# Designing a minibinder for a Mesoplasma YlxR family protein

The target is a YlxR family protein from an unclassified Mesoplasma, possibly just one domain of it.

Target sequence: MGQLTLRKEVVSQTLQPFESLIRVVKTPKDEILIDSTKTIKGRGVYLAPSLEAIRQARKKRLLDKGLKIRIPNHIYDQLEIEVKEHW

Starting binder, 73 residues: GKKVSPEQFMNMSAAEQEKYLKALNPDFDFSKFDKMSEKEQRAYGAEMAKKSGDRPYFRRLIIFYMLKKRGLL

The predicted pose of the binder on its target:
């Protein structure tokens, strides 16, 4: 019997299936990583895999708020690559 | 029509979801898909999404449809 895991998507603020979201993690060493395998330990925020969601998260600083740390701009470039390469 | 949001799609019935997906990709074989294992469904969905104009959007809709049909969503 399958089990559904839901997480709040940071832009829409709605619960969505975990497997349908990108996880961005702040590790215990304060490293910011895109967690493609969803196995990295740390505080996570979840973002829809779309360029529009990335644009909104950047504009409203939603990842900064969720991870409680300033998000370097290159993370957003990496998010675009994640969408294009892995979604 | 107008592109349905992922949230709107998740709130559709399975029948409504199938109708919308068929309009987006007429080549999607729903009867075959429904008989596949979960792993096979994910692979088929990813493959069919490559043929869409918005791969991540279509792929997510397939995931939601799969979950809906399995009684999880």
């Amino acid at each position: 019997m399958g089990q559904l895991t839901l997480r709040k998507e940071v832009v829409s603020q709605t619960l969505q299936p975990f497997e349908s979201l990108i996880r961005v993690v702040k590790t215990p060493k304060d490293e910011i990583l895109i967690d493609s395998t969803k196995t990295i330990k740390g505080r996570g925020v979840y973002l829809a895999p779309s360029l529009e969601a990335i644009r909104q998260a950047r504009k409203k600083r939603l990842l900064d708020k969720g991870l409680k740390i300033r998000i370097p701009n290159h993370i957003y470039d990496q998010l675009e690559i994640e969408v294009k390469e892995h979604w | 029509g107008k592109k349905v949001s992922p949230e709107q799609f998740m709130n559709m019935s399975a029948a409504e979801q199938e109708k919308y997906l068929k309009a987006l990709n007429p080549d999607f074989d729903f009867s075959k898909f429904d008989k596949m294992s979960e792993k096979e469904q994910r692979a088929y969905g990813a493959e069919m999404a490559k043929k869409s104009g918005d791969r991540p959007y279509f792929r997510r809709l397939i995931i939601f449809y799969m979950l809906k049909k399995r009684g999880l969503l």

All structures here are computed, as is every judgment that a mutation strengthens or weakens binding; nothing was measured.

## Trial 1: F64I

Q: What happens to predicted binding if we go with F64I?

A: It gets much weaker. F64, in the binder's fifth helix, rests against target P17 and S20, and with isoleucine the binder cannot be placed reliably. A flat aromatic ring may suit the target's proline better than a shorter, branched side chain.

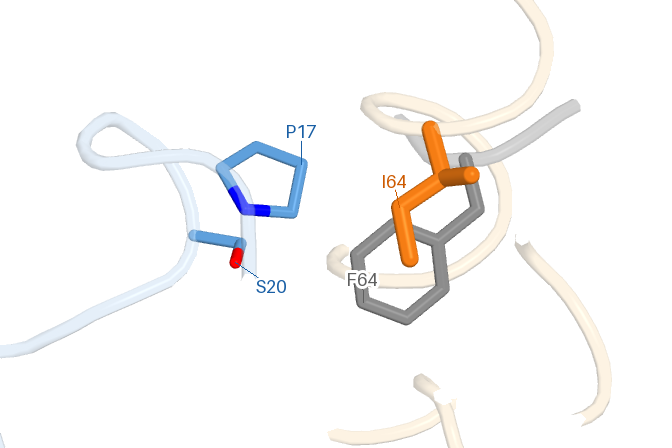
F64I near target P17 and S20, with the old side chain gray, the new one orange and target residues blue. In every panel, a dashed line is a polar contact in that particular model; the text counts only contacts that most of the models share.

## Trial 2: R60Q/F64L

Q: Is R60Q/F64L expected to gain affinity?

A: No, predicted affinity falls sharply. Binder R60, also in helix 5, hydrogen-bonds to target Q16 and S20 and lies against P49. Changing it along with the F64 ring leaves the binding mode uncertain, and either mutation could be responsible.

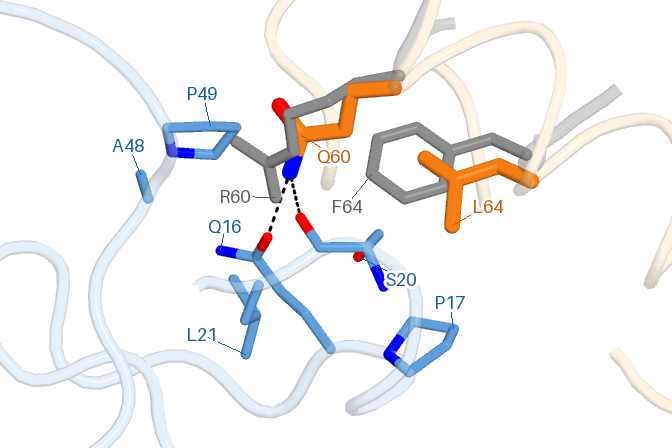
R60Q/F64L with target Q16, P17, S20 and P49.

## Trial 3: P6A

Q: What's the computed binding outcome of P6A?

A: An improvement, so P6A enters the baseline. The proline, in binder helix 1, has no lasting hold on the target, and alanine only grazes target Q16. That contact explains little; alanine may simply suit the helix better.

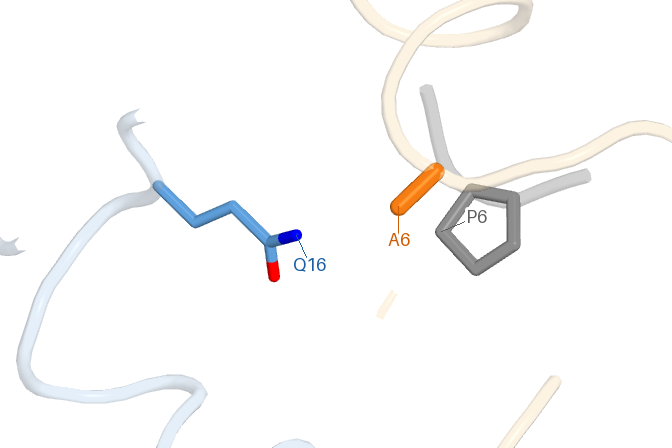
P6A beside target Q16.

## Trial 4: R60Q

Q: With R60Q, is modelled binding tightened or loosened?

A: Greatly loosened, by the look of it. The complex becomes too uncertain to assign contacts. In this baseline, the shorter, uncharged glutamine apparently cannot stand in for arginine at target Q16, S20 and P49.

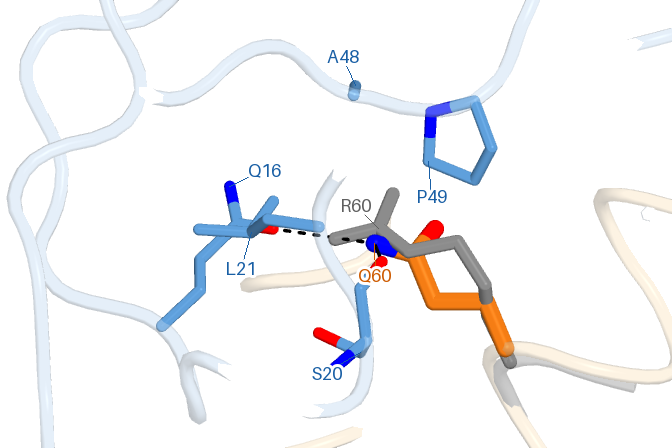
R60Q with target Q16, S20 and P49.

## Trial 5: Y57G

Q: If the Y57G variant were built, would it be expected to outbind the baseline?

A: Probably not; it would fall far short. Neither residue engages the target consistently from this loop before binder helix 5. Binder R55 gains a hydrogen bond to the backbone of target V83, while binder L73 leaves target P17. These shifts hardly explain so large a loss.

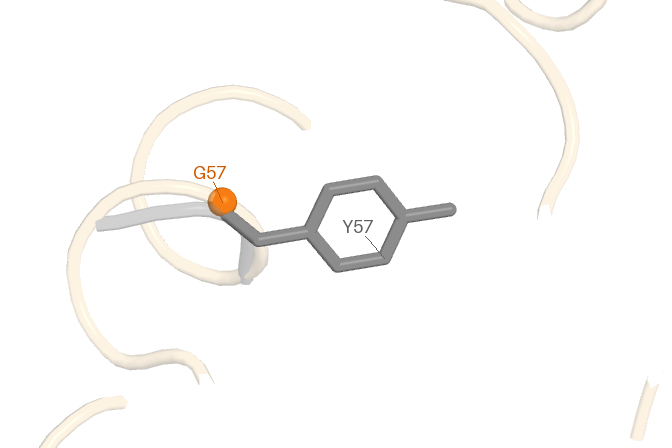
Y57G, with no target residue near enough to draw.

## Trial 6: Y57G/R60Q

Q: Briefly: Y57G/R60Q and predicted binding?

A: The pair improves it and joins the baseline, although each mutation alone is heavily penalized. Binder G57 skims target P49, V83 and W87. Binder Q60 keeps the hydrogen bonds to target Q16 and the S20 backbone, still meets P49, and adds contact with W87.

The grip on the target's C-terminus also changes. Binder R55 releases target K84 and W87, while binder A49 settles against W87, and binder F58 and R59 form backbone-to-backbone hydrogen bonds with it. Perhaps the tryptophan can only take this position once both bulky side chains have shrunk.

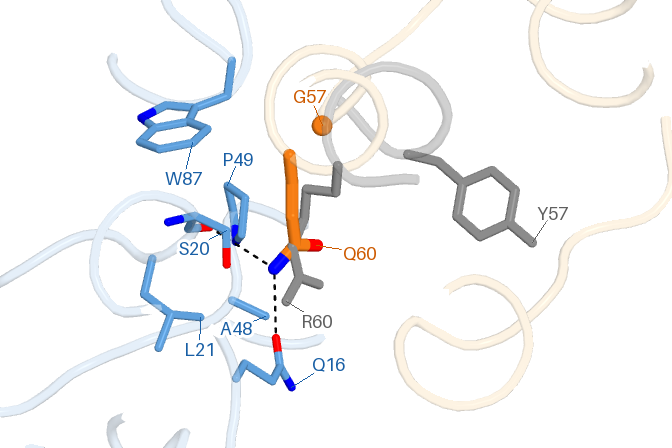
Y57G/R60Q with target Q16, S20, P49 and W87.

## Trial 7: F64I

Q: What happens to predicted binding if we go with F64I on this baseline?

A: It weakens greatly. Isoleucine touches target P17 but loses S20. Binder A6 and E7 gain contacts with target Q16 and T14, respectively, but binder E38 nears the similarly negative target E19. The links from binder A49 and the F58 and R59 backbone to target W87 disappear, suggesting that the ring positions the wider interface.

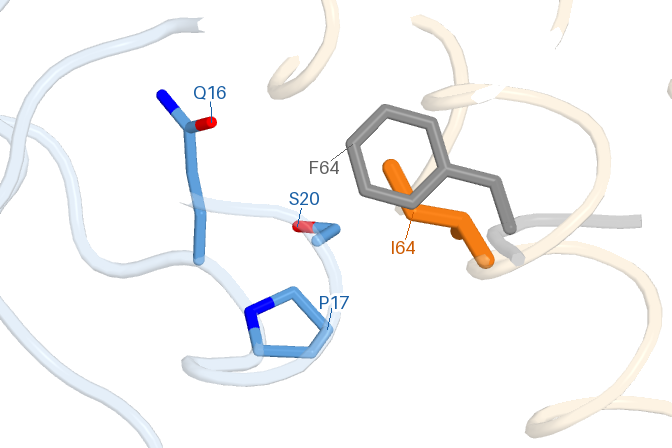
F64I with target Q16, P17 and S20.

## Trial 8: E38T/K51R

Q: Is E38T/K51R expected to gain affinity?

A: No, it reduces predicted affinity. Both sites are in binder helix 4. Position 38 trades a faint contact with target G2 for one with M1, and position 51 stays uninvolved. Binder P56 gains contact with target V83. None of this accounts for the decline.

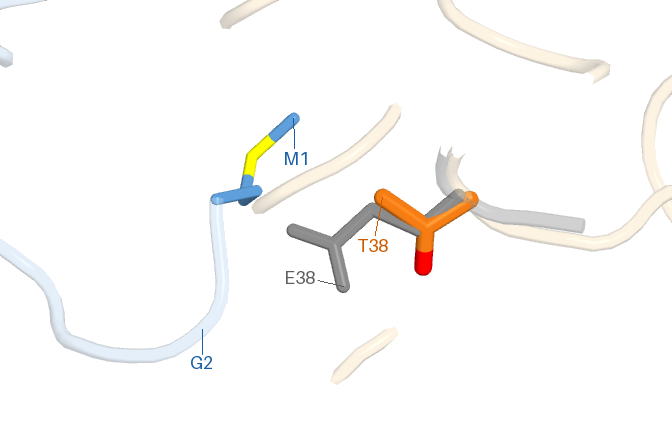
E38T near target M1 and G2.

## Trial 9: F64K

Q: What's the computed binding outcome of F64K?

A: A large reduction, with no dependable placement of the binder. A flexible, charged lysine is probably a poor substitute for the ring covering target P17 and S20.

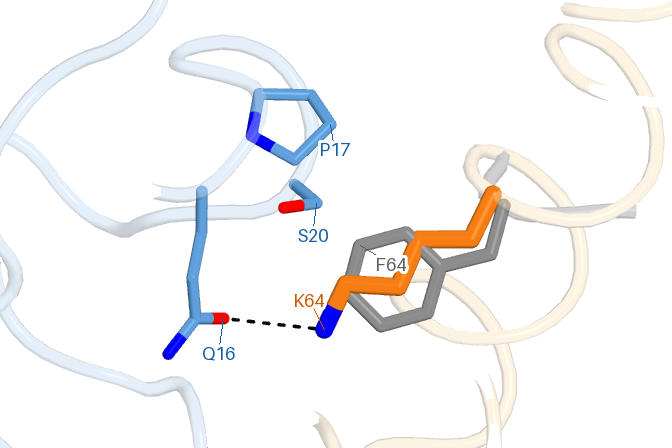
F64K with target Q16, P17 and S20.

## Trial 10: G57Y/F64L

Q: With G57Y/F64L, is modelled binding tightened or loosened?

A: Much loosened, it seems, and the binding mode is unresolved. Restoring tyrosine undoes half of the pair from trial 6, while leucine removes the ring from target P17 and S20. Their effects cannot be separated here.

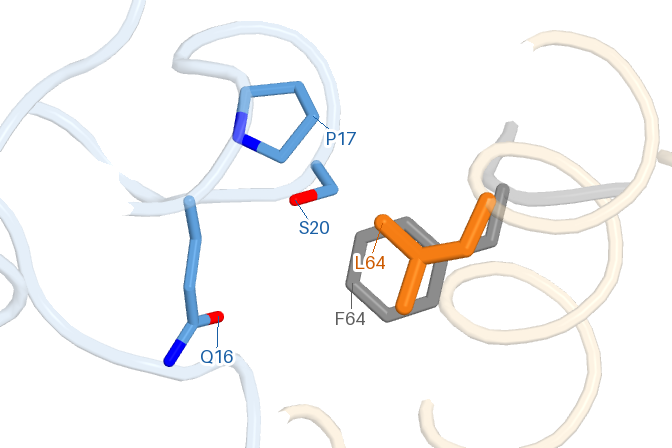
F64L with target Q16, P17 and S20.

## Trial 11: K51Y

Q: If the K51Y variant were built, would it be expected to outbind the baseline?

A: Probably not, and by a wide margin. Neither side chain holds the target. Binder G57 gains a backbone hydrogen bond with target P49, but binder A49 loses target W87. The effect looks indirect, perhaps a disturbance at the end of helix 4.

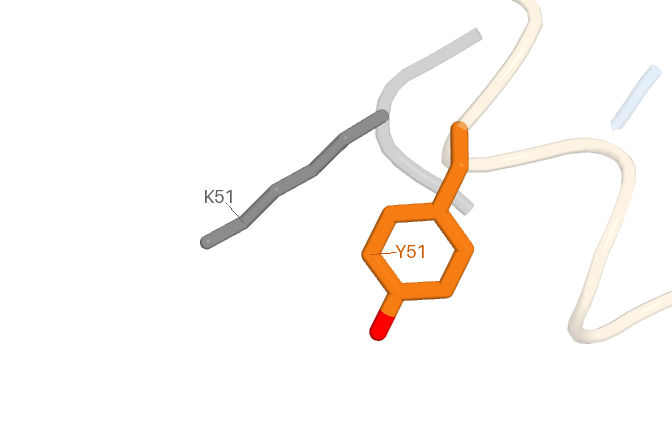
K51Y, with the old binder laid onto the new pose and no target residue near enough to draw.

## Trial 12: F64Y/L67F

Q: Briefly: F64Y/L67F and predicted binding?

A: The pair badly impairs it. Binder Y64 retains target P17 and S20 and adds a hydrogen bond to Q16. Binder F67, further along helix 5, extends leucine's contact with target P17 to Q3 and L4. Binder L73 also reaches target L4, but binder I63 loses target W87. The added bulk may displace the helix despite the new contacts, though neither mutation is isolated.

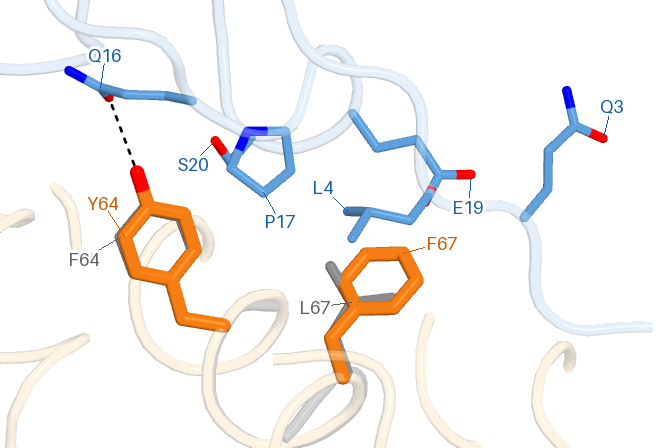
F64Y/L67F with target Q3, L4, Q16, P17 and S20.

## Trial 13: S52H/F64Q

Q: What happens to predicted binding if we go with S52H/F64Q?

A: It drops steeply. Histidine forfeits the hydrogen bond from binder loop residue S52 to the backbone of target K84. Polar glutamine merely brushes target Q16, P17 and S20. Either loss could matter, and a new contact between binder L73 and target P17 does not compensate.

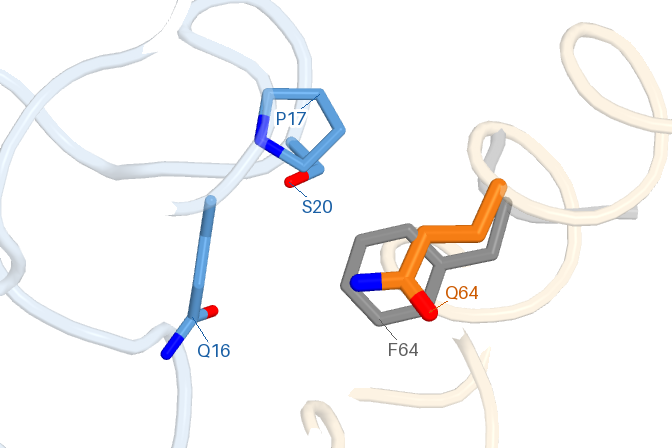
F64Q with target Q16, P17 and S20.

## Trial 14: G57R

Q: Is G57R expected to gain affinity?

A: No, predicted affinity is far lower. Arginine makes only glancing contact with target P49, S50 and W87, and binder A49 loses W87. With glutamine at binder position 60, the loop may need glycine's small size or flexibility.

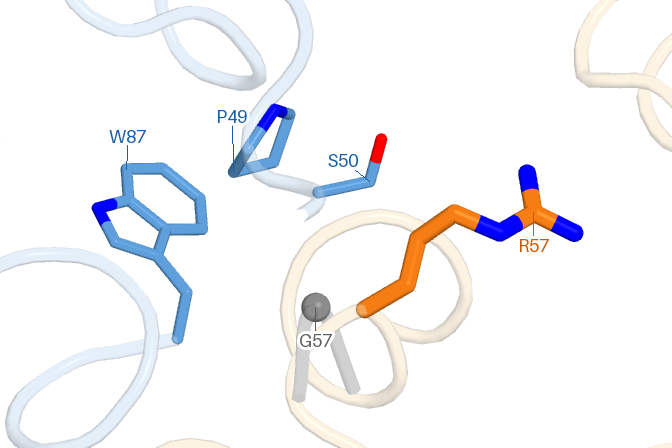
G57R with target P49, S50 and W87.

## Trial 15: I63M/F64K

Q: What's the computed binding outcome of I63M/F64K?

A: A severe reduction, leaving no trustworthy complex. Binder I63 had nestled against target E19, S20 and W87, next to the F64 ring. F64K is already very damaging alone, so this says little about methionine.

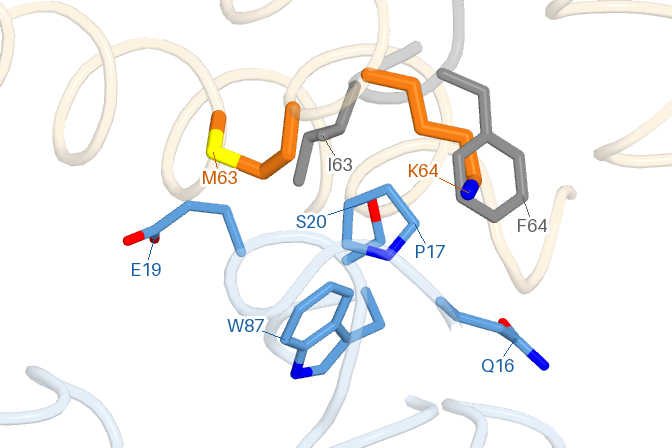
I63M/F64K with target P17, E19, S20 and W87.

## Trial 16: G53E/L72V

Q: With G53E/L72V, is modelled binding tightened or loosened?

A: Loosened, by the look of it. Binder loop position 53 loses its light touch on target K84, and glutamate forms no salt bridge there. In the binder's tail, V72 sits against target M1 and L4, where leucine had grazed G2 and L4, and L73 gains target P17. Losing glycine's flexibility might outweigh these gains, but the cause is unresolved.

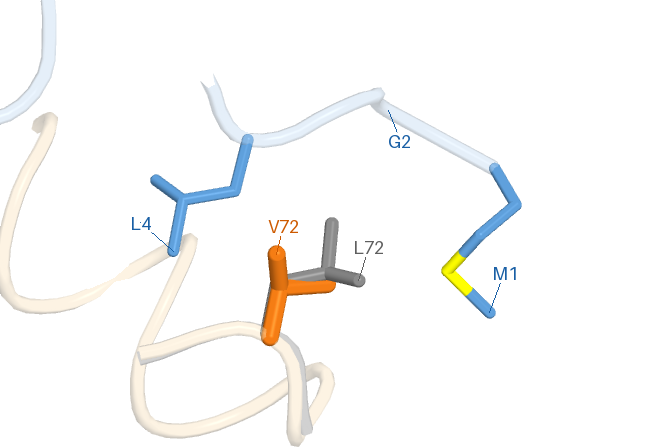
L72V with target M1, G2 and L4.

## Trial 17: I63L

Q: If the I63L variant were built, would it be expected to outbind the baseline?

A: Probably not; it would trail far behind. Leucine keeps target S20 but loses E19 and W87, and binder A49 loses W87 too. Binder P56 gains contact with target V83, and binder G57 and Q60 gain hydrogen bonds to target P49 and S20, respectively, without making up the loss. The two side chains are isomers, so shape probably matters here.

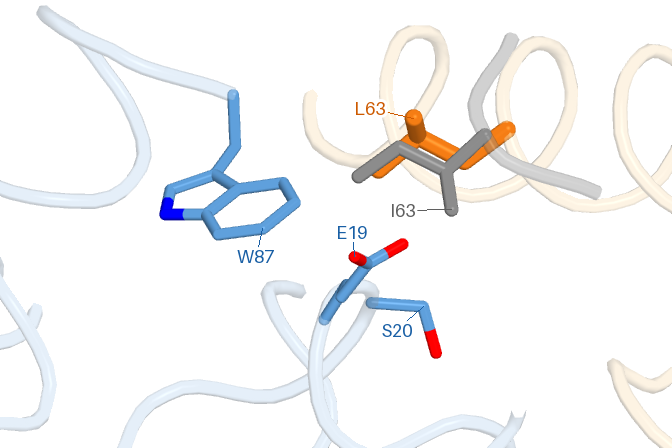
I63L with target E19, S20 and W87.

## Trial 18: L24E/M48Q

Q: Briefly: L24E/M48Q and predicted binding?

A: The pair improves it and is carried into the baseline. These positions, in binder helices 2 and 4, have no persistent target contact before or after. Elsewhere, binder L67 gains target L4 and binder L73 gains target P17. The more polar residues may help indirectly, but neither can be credited alone.

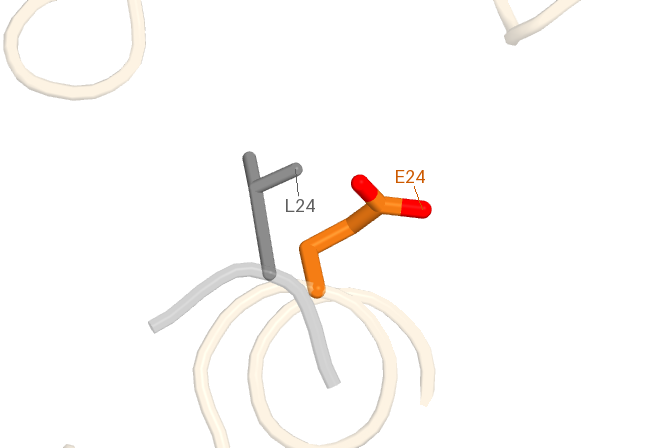
L24E, with no target residue near enough to draw.

## Trial 19: R59Y/Q60M

Q: What happens to predicted binding if we go with R59Y/Q60M?

A: It becomes far weaker, and the binder's position is uncertain. Binder R59 had lain against target W87 and hydrogen-bonded to the backbones of H86 and W87. Methionine cannot reproduce binder Q60's hydrogen bonds to target Q16 and S20. Either change could unseat the start of helix 5.

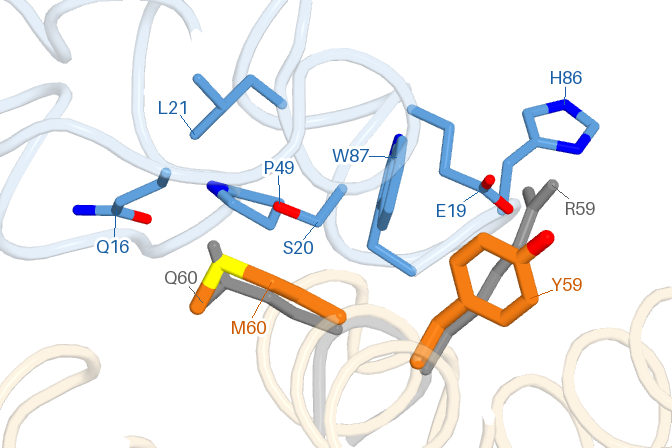
R59Y/Q60M laid onto the earlier design's pose, with target Q16, S20, H86 and W87.

## The final design

The best design comes from trial 18 and carries P6A/L24E/M48Q/Y57G/R60Q. It is predicted to bind far better than the start, with a confidently modelled interface.

Final sequence: GKKVSAEQFMNMSAAEQEKYLKAENPDFDFSKFDKMSEKEQRAYGAEQAKKSGDRPGFRQLIIFYMLKKRGLL

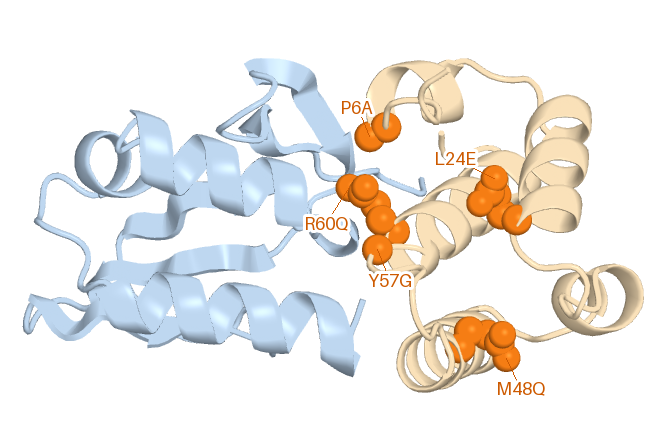
The whole final complex, with the target pale blue, the binder pale orange and side chains that differ from the start as orange spheres.

## What this target wants from a binder

The predictions favor an interface built on binder helix 5. Position 64 prefers phenylalanine against target P17 and S20, and position 63 prefers isoleucine against target E19, S20 and W87. Binder L67 and L73 add nonpolar cover over target P17, with L67 also reaching L4.

Polar contacts flank this patch. Binder R42 forms a salt bridge with target E19, and binder R59 holds target H86 and W87, with the small binder A49 alongside. Glutamine at binder position 60 hydrogen-bonds to target Q16 and the S20 backbone, but is favored over arginine only when paired with glycine at 57.

The predictions argue against replacing binder F64, swapping I63 for leucine, or putting tyrosine at 51. They also discourage a bulky residue at 57 while Q60 is present, and extra contacts gained at the expense of target W87.